The target was the type IV pilus assembly protein PilZ from Desulfococcus, possibly a single domain of it. The site lay along an exposed β-strand edge, beside a hydrophobic patch ringed by charged residues.

Target sequence: MNEVKAFIDNSGEAVIKCPRCHATRVVDVKEYSRLDHIVRFKVTCPCKHVYRVILERREFFRKPVRLTGVCRMREGVPAVDIHIHNLSRKGLRIELMKDDPPAIGDKVTVEFRLDDEKKTLIRKEALVRTLMGRFVGLEFFSIDPYNVYDKALGFYLM

Starting design, a 93-residue minibinder: QPKREVRAVQQPDGTLRYELDGERHVAPNATYQLRLEDDGPLQLILVQYGSALERLRRGEPLPDDDITFKFVQFSPNARVRTFPDGTLIVRDQ

The two are predicted to dock like this:
Amino acid sequence: MNEVKAFIDNSGEAVIKCPRCHATRVVDVKEYSRLDHIVRFKVTCPCKHVYRVILERREFFRKPVRLTGVCRMREGVPAVDIHIHNLSRKGLRIELMKDDPPAIGDKVTVEFRLDDEKKTLIRKEALVRTLMGRFVGLEFFSIDPYNVYDKALGFYLM
Amino acid sequence: QPKREVRAVQQPDGTLRYELDGERHVAPNATYQLRLEDDGPLQLILVQYGSALERLRRGEPLPDDDITFKFVQFSPNARVRTFPDGTLIVRDQ
Repeated sequence: MNEVKAFIDNSGEAVIKCPRCHATRVVDVKEYSRLDHIVRFKVTCPCKHVYRVILERREFFRKPVRLTGVCRMREGVPAVDIHIHNLSRKGLRIELMKDDPPAIGDKVTVEFRLDDEKKTLIRKEALVRTLMGRFVGLEFFSIDPYNVYDKALGFYLM
Repeated sequence: QPKREVRAVQQPDGTLRYELDGERHVAPNATYQLRLEDDGPLQLILVQYGSALERLRRGEPLPDDDITFKFVQFSPNARVRTFPDGTLIVRDQ
């Protein structure tokens, strides 16, 4: 059975696209908007195709990106070049351009520009959550909807 | 062209009884959503929760495929009647 992703918007709605006929339809999914786990449901399209939808919130969506930036492991130490591979409202996955990884639990500062028209600057503190070689999983230390960087991330990830 | 017609009755016990194009259905733990898009077709969405609604409200893991959505599309000029007792009638003109 085919699976497709759908994202819950701010009004508790999701747009679903049939993988066979490509028709798009809107459903009310606000009952699922507070979930901490993935929800799958089955859809029967008017075209008779039956498929599965994976429902995700925009805030947890990891956008694949190809961004560059820097990561400062400690104050007073030169920042390390990084490549950013995915980005969400809660964190990011980076690749370090030096073979000197941080420890899990370290607090770091990341600075990068989005690939939007204005090349919007993002500068945020993050905690090291995962390590896999030079790949580092970061969780933003704080999320504040009134912070200029969190607002920019929210708009970019819409 | 055959006219598309749905008659649906939302029962108090959470069962949705509906007739779609002459076929009768009884769906426990089910409901409907009705959507009218600007300049688009009227959409009826039949939602079956199975046991998932109670689990969802409690934040518990859901069984695979326990929630189903079935889309029924009508023309933009379809006539819709709704009643306080949860009865819905939708019919293409």

All structures and binding effects described here were computed, and none was measured.

In the starting design, binder strand 6 paired with the backbone of target K42 and T44. Its I67, F69 and F71 side chains covered target V27, Y32, F41, V43 and P46. Around them, binder R35 and D65 formed salt bridges with target E13 and R52, respectively. Each candidate was made from the incumbent, the best design up to that point.

## Candidate 1: R35H and Q73A

Taken as a pair, R35H and Q73A were predicted to bind about as tightly as the incumbent, which stayed. On binder strand 4, H35 kept the hydrogen bond to the backbone of target V26 but lost the E13 salt bridge. Binder A73 still lay against target P46 but could not hydrogen-bond to R25. Both polar links seemed dispensable, perhaps because water competes for such partners.

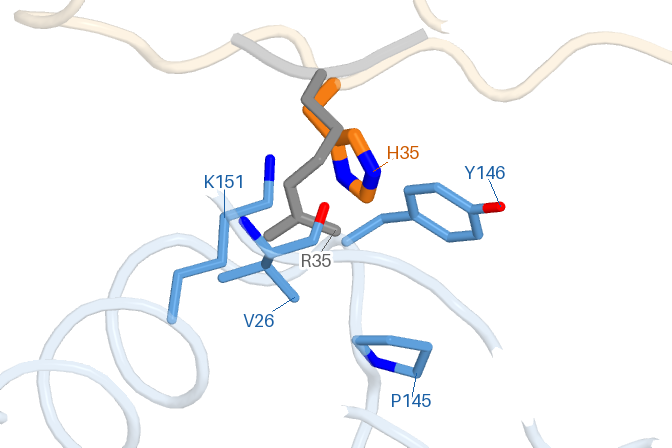
R35H with target V26, P145, Y146 and K151, the old binder overlaid on the new pose (old side chain gray, new one orange, target residues blue). Here and below, any dashes link polar atoms that lie close in one sampled model; the description keeps to bonds found in a majority of the models.

## Candidate 2: L53F and F71Y

The model suggested that L53F with F71Y left affinity far lower than before. Binder L53, in helix 1, had made no steady contact, whereas F71 had nestled among target R25, V27, V43 and P46. No reliable pose emerged. Burying a hydroxyl there may have been costly, though the bulkier helix residue could also have been responsible.

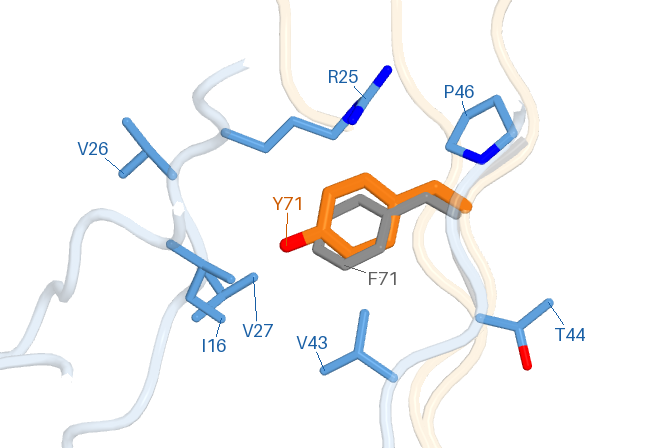
F71Y overlaid on the earlier pose, among target I16, R25, V27, V43 and P46.

## Candidate 3: L56K and F71W

L56K with F71W: a much worse binder by prediction. Binder L56 had rested against target E31, Y32 and L35, and the variant could not be placed with confidence. Lysine put a charge on a nonpolar helix contact, and tryptophan may have been too large for the space around binder position 71.

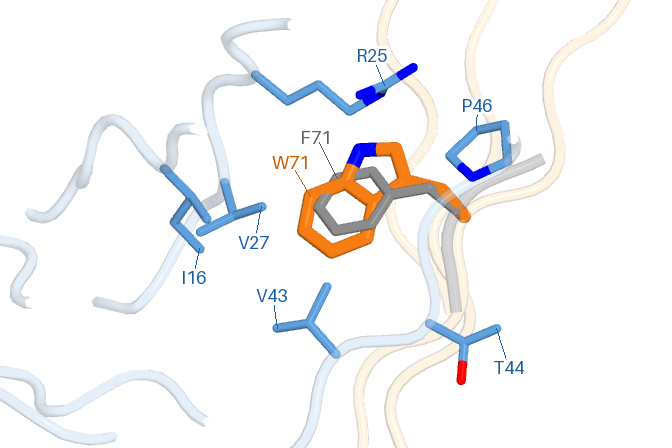
F71W among target I16, R25, V27, V43 and P46.

## Candidate 4: R35Y and Y49V

The R35Y and Y49V variant was expected to bind about as tightly as the incumbent, and was not kept. Binder Y35 lay against target V26 without arginine's salt bridge or hydrogen bond. In a binder loop, V49 gave up the hydrogen bond to target E31 and only grazed Y32. Again, these polar contacts appeared to count for little.

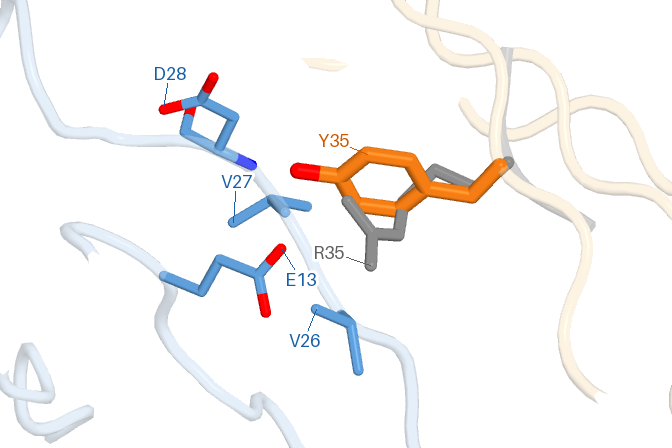
R35Y beside target E13, V26, V27 and D28.

## Candidate 5: P61V and F69R

Modelling put affinity far lower after P61V and F69R, with no dependable pose. Binder P61 had only brushed target H37, but F69 had covered V27, Y32 and F41. A charge in that hydrophobic patch was the likelier cause, although losing the loop proline was not tested separately.

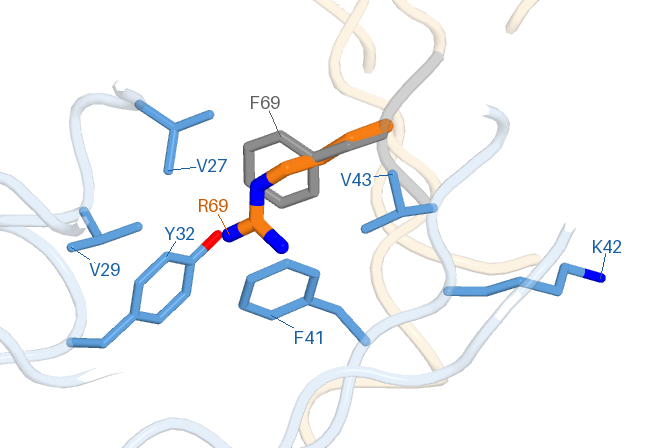
F69R overlaid on the earlier pose, near target V27, Y32, F41 and V43.

## Candidate 6: R35M and D65G

R35M with D65G: essentially no change in predicted binding, so the starting design remained the incumbent. Binder M35 kept contact with target V26, while G65 scarcely reached R40, K42 and R52. The salt bridges to target E13 and R52 both disappeared, suggesting that neither anchored the complex.

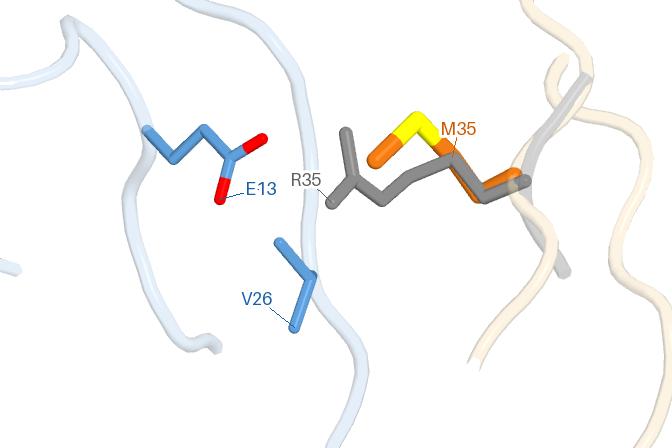
R35M beside target E13 and V26, with the old binder overlaid on the new pose.

## Candidate 7: S51T and F69I

The S51T and F69I variant was predicted to bind far more tightly, and became the incumbent. Binder I69 kept the strand pairing and the contact with target F41, but no longer reached V27 or Y32. Binder Y49 and L53 now settled against Y32, while Y49 lost its hydrogen bond to target E31.

Isoleucine favors β-strands, and its smaller size may have let the helix close in. Binder position 51 made no steady contact before or after, but an indirect contribution remained possible.

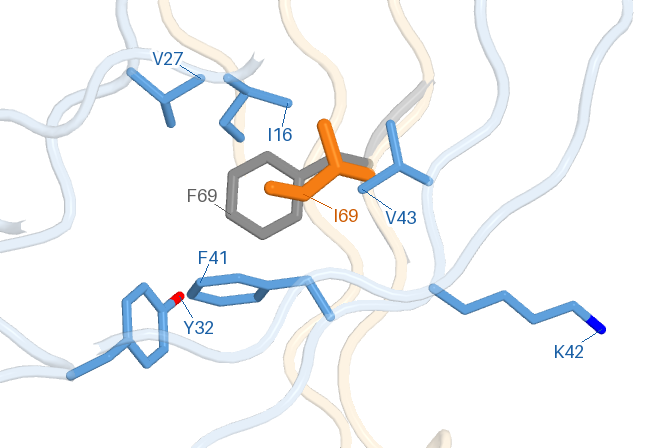
F69I among target I16, V27, Y32, F41 and V43.

## Candidate 8: I45T and F71M

The model suggested that I45T with F71M left affinity far below the new incumbent's, and it gave no trustworthy pose. Binder I45, on strand 5, and F71 had both touched target V27. Making one polar while removing the other's ring may have left that valine poorly covered, but neither mutation could be blamed individually.

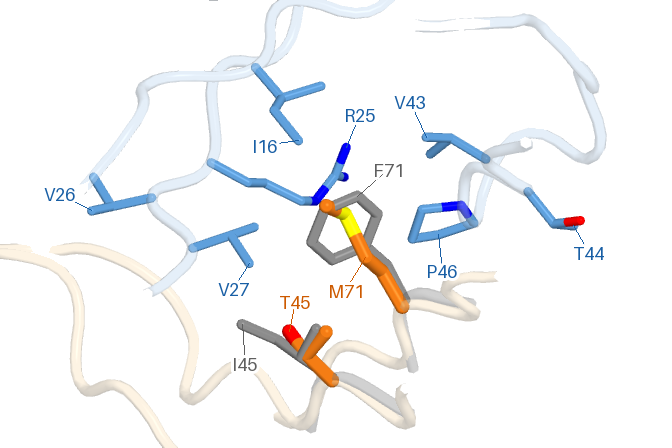
F71M and I45T overlaid on the earlier pose, near target I16, R25, V27 and V43.

## Candidate 9: L56N and E60Q

L56N with E60Q: a far weaker binder in the model. Binder L56 had leaned on target Y32, R34 and H37, and E60 had made a backbone hydrogen bond with H37. Neither replacement held a steady contact. The pose shifted, adding backbone bonds to target R40 but pulling binder L53 and L62 away. The new bonds apparently could not make up for the lost packing.

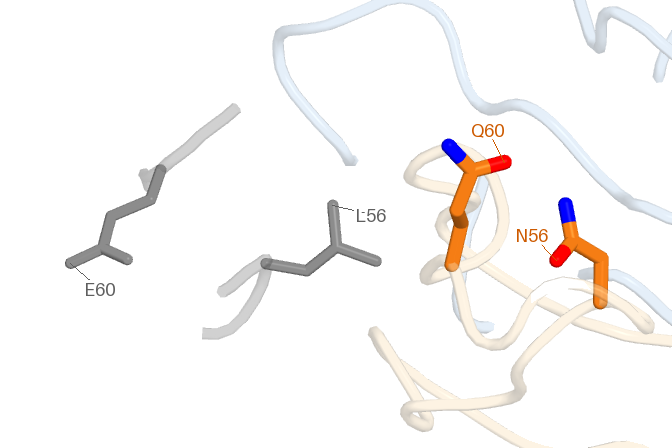
L56N and E60Q, with the old binder overlaid on the new pose and no target residue near enough to draw.

## Candidate 10: Q33L and V47M

The Q33L and V47M variant was expected to bind far less tightly than the incumbent, and its placement was uncertain. Binder Q33 had hydrogen-bonded to the backbone of target D28, which a leucine side chain cannot do. Binder V47 had only skimmed target Y32, and the longer methionine may have crowded it.

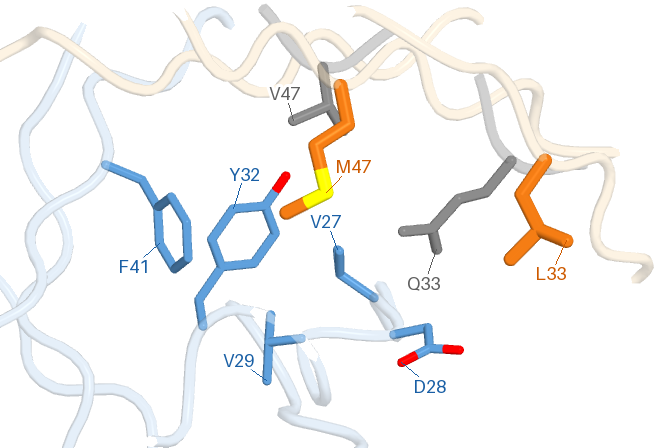
Q33L and V47M overlaid on the earlier pose, near target V27, D28, Y32 and F41.

## Candidate 11: L62D and K70Y

Computed affinity fell with L62D and K70Y. Binder D62 lost leucine's contact with target V39, and the nearby salt bridge from binder D64 to target R40 also went. Binder Y70 lay more fully against target T44 than lysine had, which seemingly did not offset exchanging a hydrophobic loop contact for a charge.

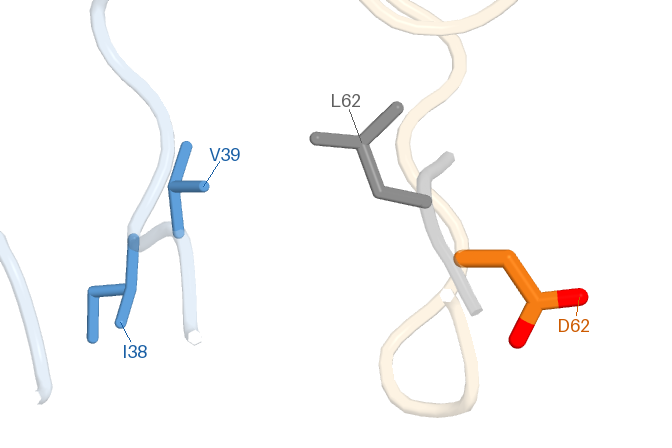
L62D beside target I38 and V39.

## Candidate 12: D64E and I69E

D64E with I69E: a much poorer predicted binder, without a credible pose. Binder D64 had paired with target R40, and glutamate preserved that charge. I69E was the harsher change, placing a carboxylate where isoleucine had met target F41. Together with candidate 5, this suggested that binder position 69 tolerated neither charge.

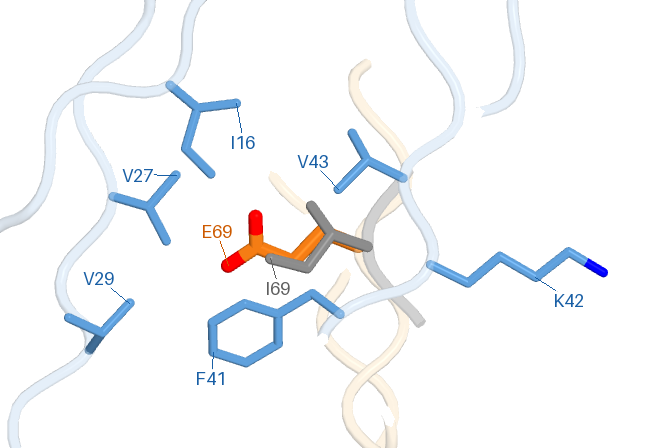
I69E overlaid on the earlier pose, among target I16, V27, F41 and V43.

## Candidate 13: Y49H and F71M

The Y49H and F71M variant was predicted to bind more tightly than the incumbent, and replaced it. Binder H49 stayed against target Y32 and added a hydrogen bond to it, while binder A52 also came into contact with that residue. Binder M71 kept the strand pairing and its contacts with target R25, V43 and P46, exchanging V27 for I16.

The gain could not be assigned to either mutation. Since methionine was acceptable here, with binder I45 still on target V27, suspicion for candidate 8 moved to I45T or to that combination.

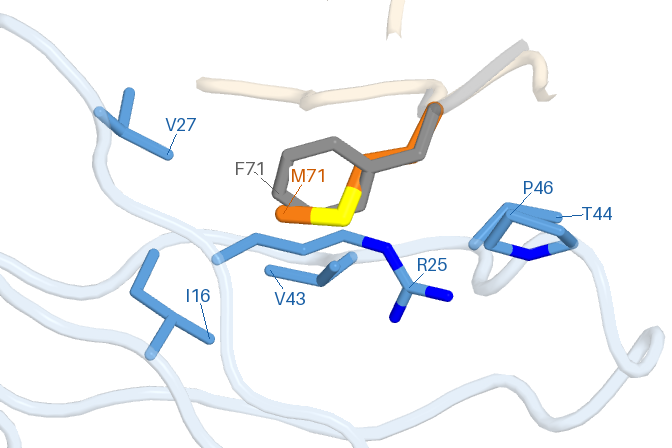
F71M among target I16, R25, V27, V43 and P46.

## Candidate 14: I69F and M71F

The model suggested that restoring both phenylalanines, I69F and M71F, left affinity lower than before. The strand pairing held and both rings reached target V27, but binder I45 lost its contact there, and position 69 no longer met target V43. The two rings may have displaced neighboring side chains from the patch.

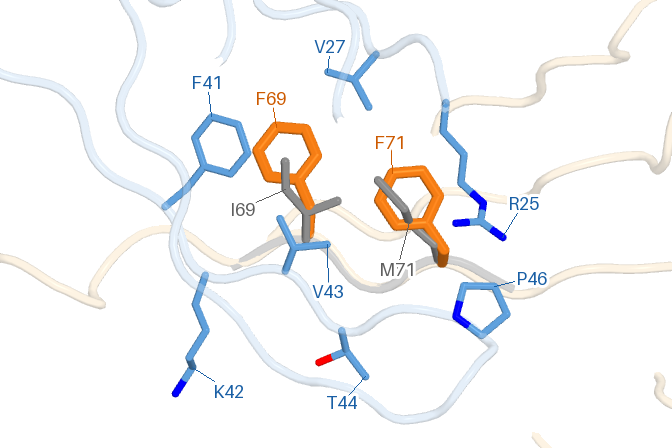
M71F and I69F against target R25, V27, F41, V43 and P46.

## Candidate 15: L53A and I89T

L53A with I89T: a far worse binder, as computed. Binder A53 lost leucine's contacts with target E31 and Y32, and binder H49 stopped packing against Y32, though it gained a hydrogen bond to E31. Uncovering Y32 was a plausible cause. Binder position 89, on strand 8, had no steady target contact in either form, so contacts could not explain any effect it had.

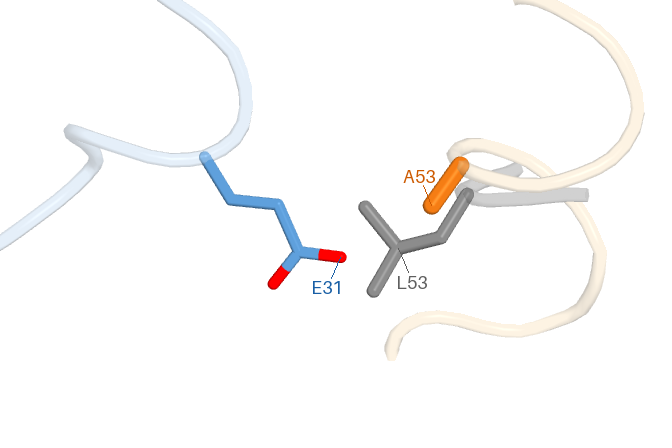
L53A beside target E31, with the old binder overlaid on the new pose.

## The best design and what the target favored

Candidate 13 was the best overall, carrying Y49H, S51T, F69I and F71M. It was predicted to bind far better than the starting design, with a confidently modelled interface.

Final sequence: QPKREVRAVQQPDGTLRYELDGERHVAPNATYQLRLEDDGPLQLILVQHGTALERLRRGEPLPDDDITIKMVQFSPNARVRTFPDGTLIVRDQ

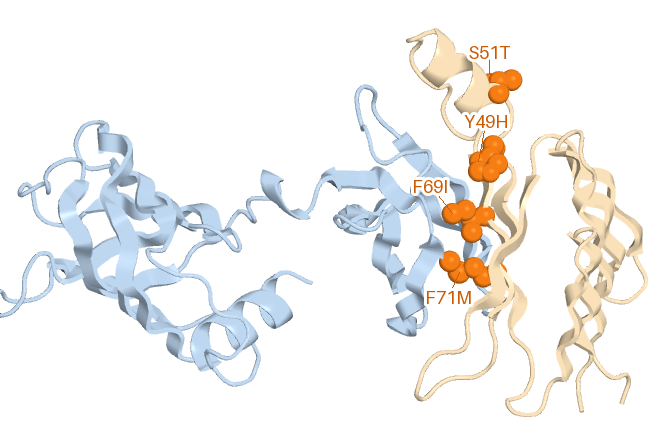
The final complex, with the target pale blue, the binder pale orange and the side chains that differ from the start as orange spheres.

The predictions favored a binder strand paired with target K42 and T44, presenting medium-sized hydrophobic side chains: I67 and I69 toward target F41, and M71 toward I16 and V43. They also favored keeping binder I45 on target V27, and surrounding target Y32 with binder L53, L56 and a hydrogen-bonding H49. Binder L62 on target V39 and binder Q33 at the D28 backbone looked worth preserving, although every mutation was tested in a pair.

The changes to avoid appeared to be a charge at binder position 69, a ring larger than phenylalanine at 71, a shortened side chain at 53, and polar residues at 45, 56 or 62. The polar contacts of binder R35, D65 and Q73 could be given up at little predicted cost, making those positions the most open to change.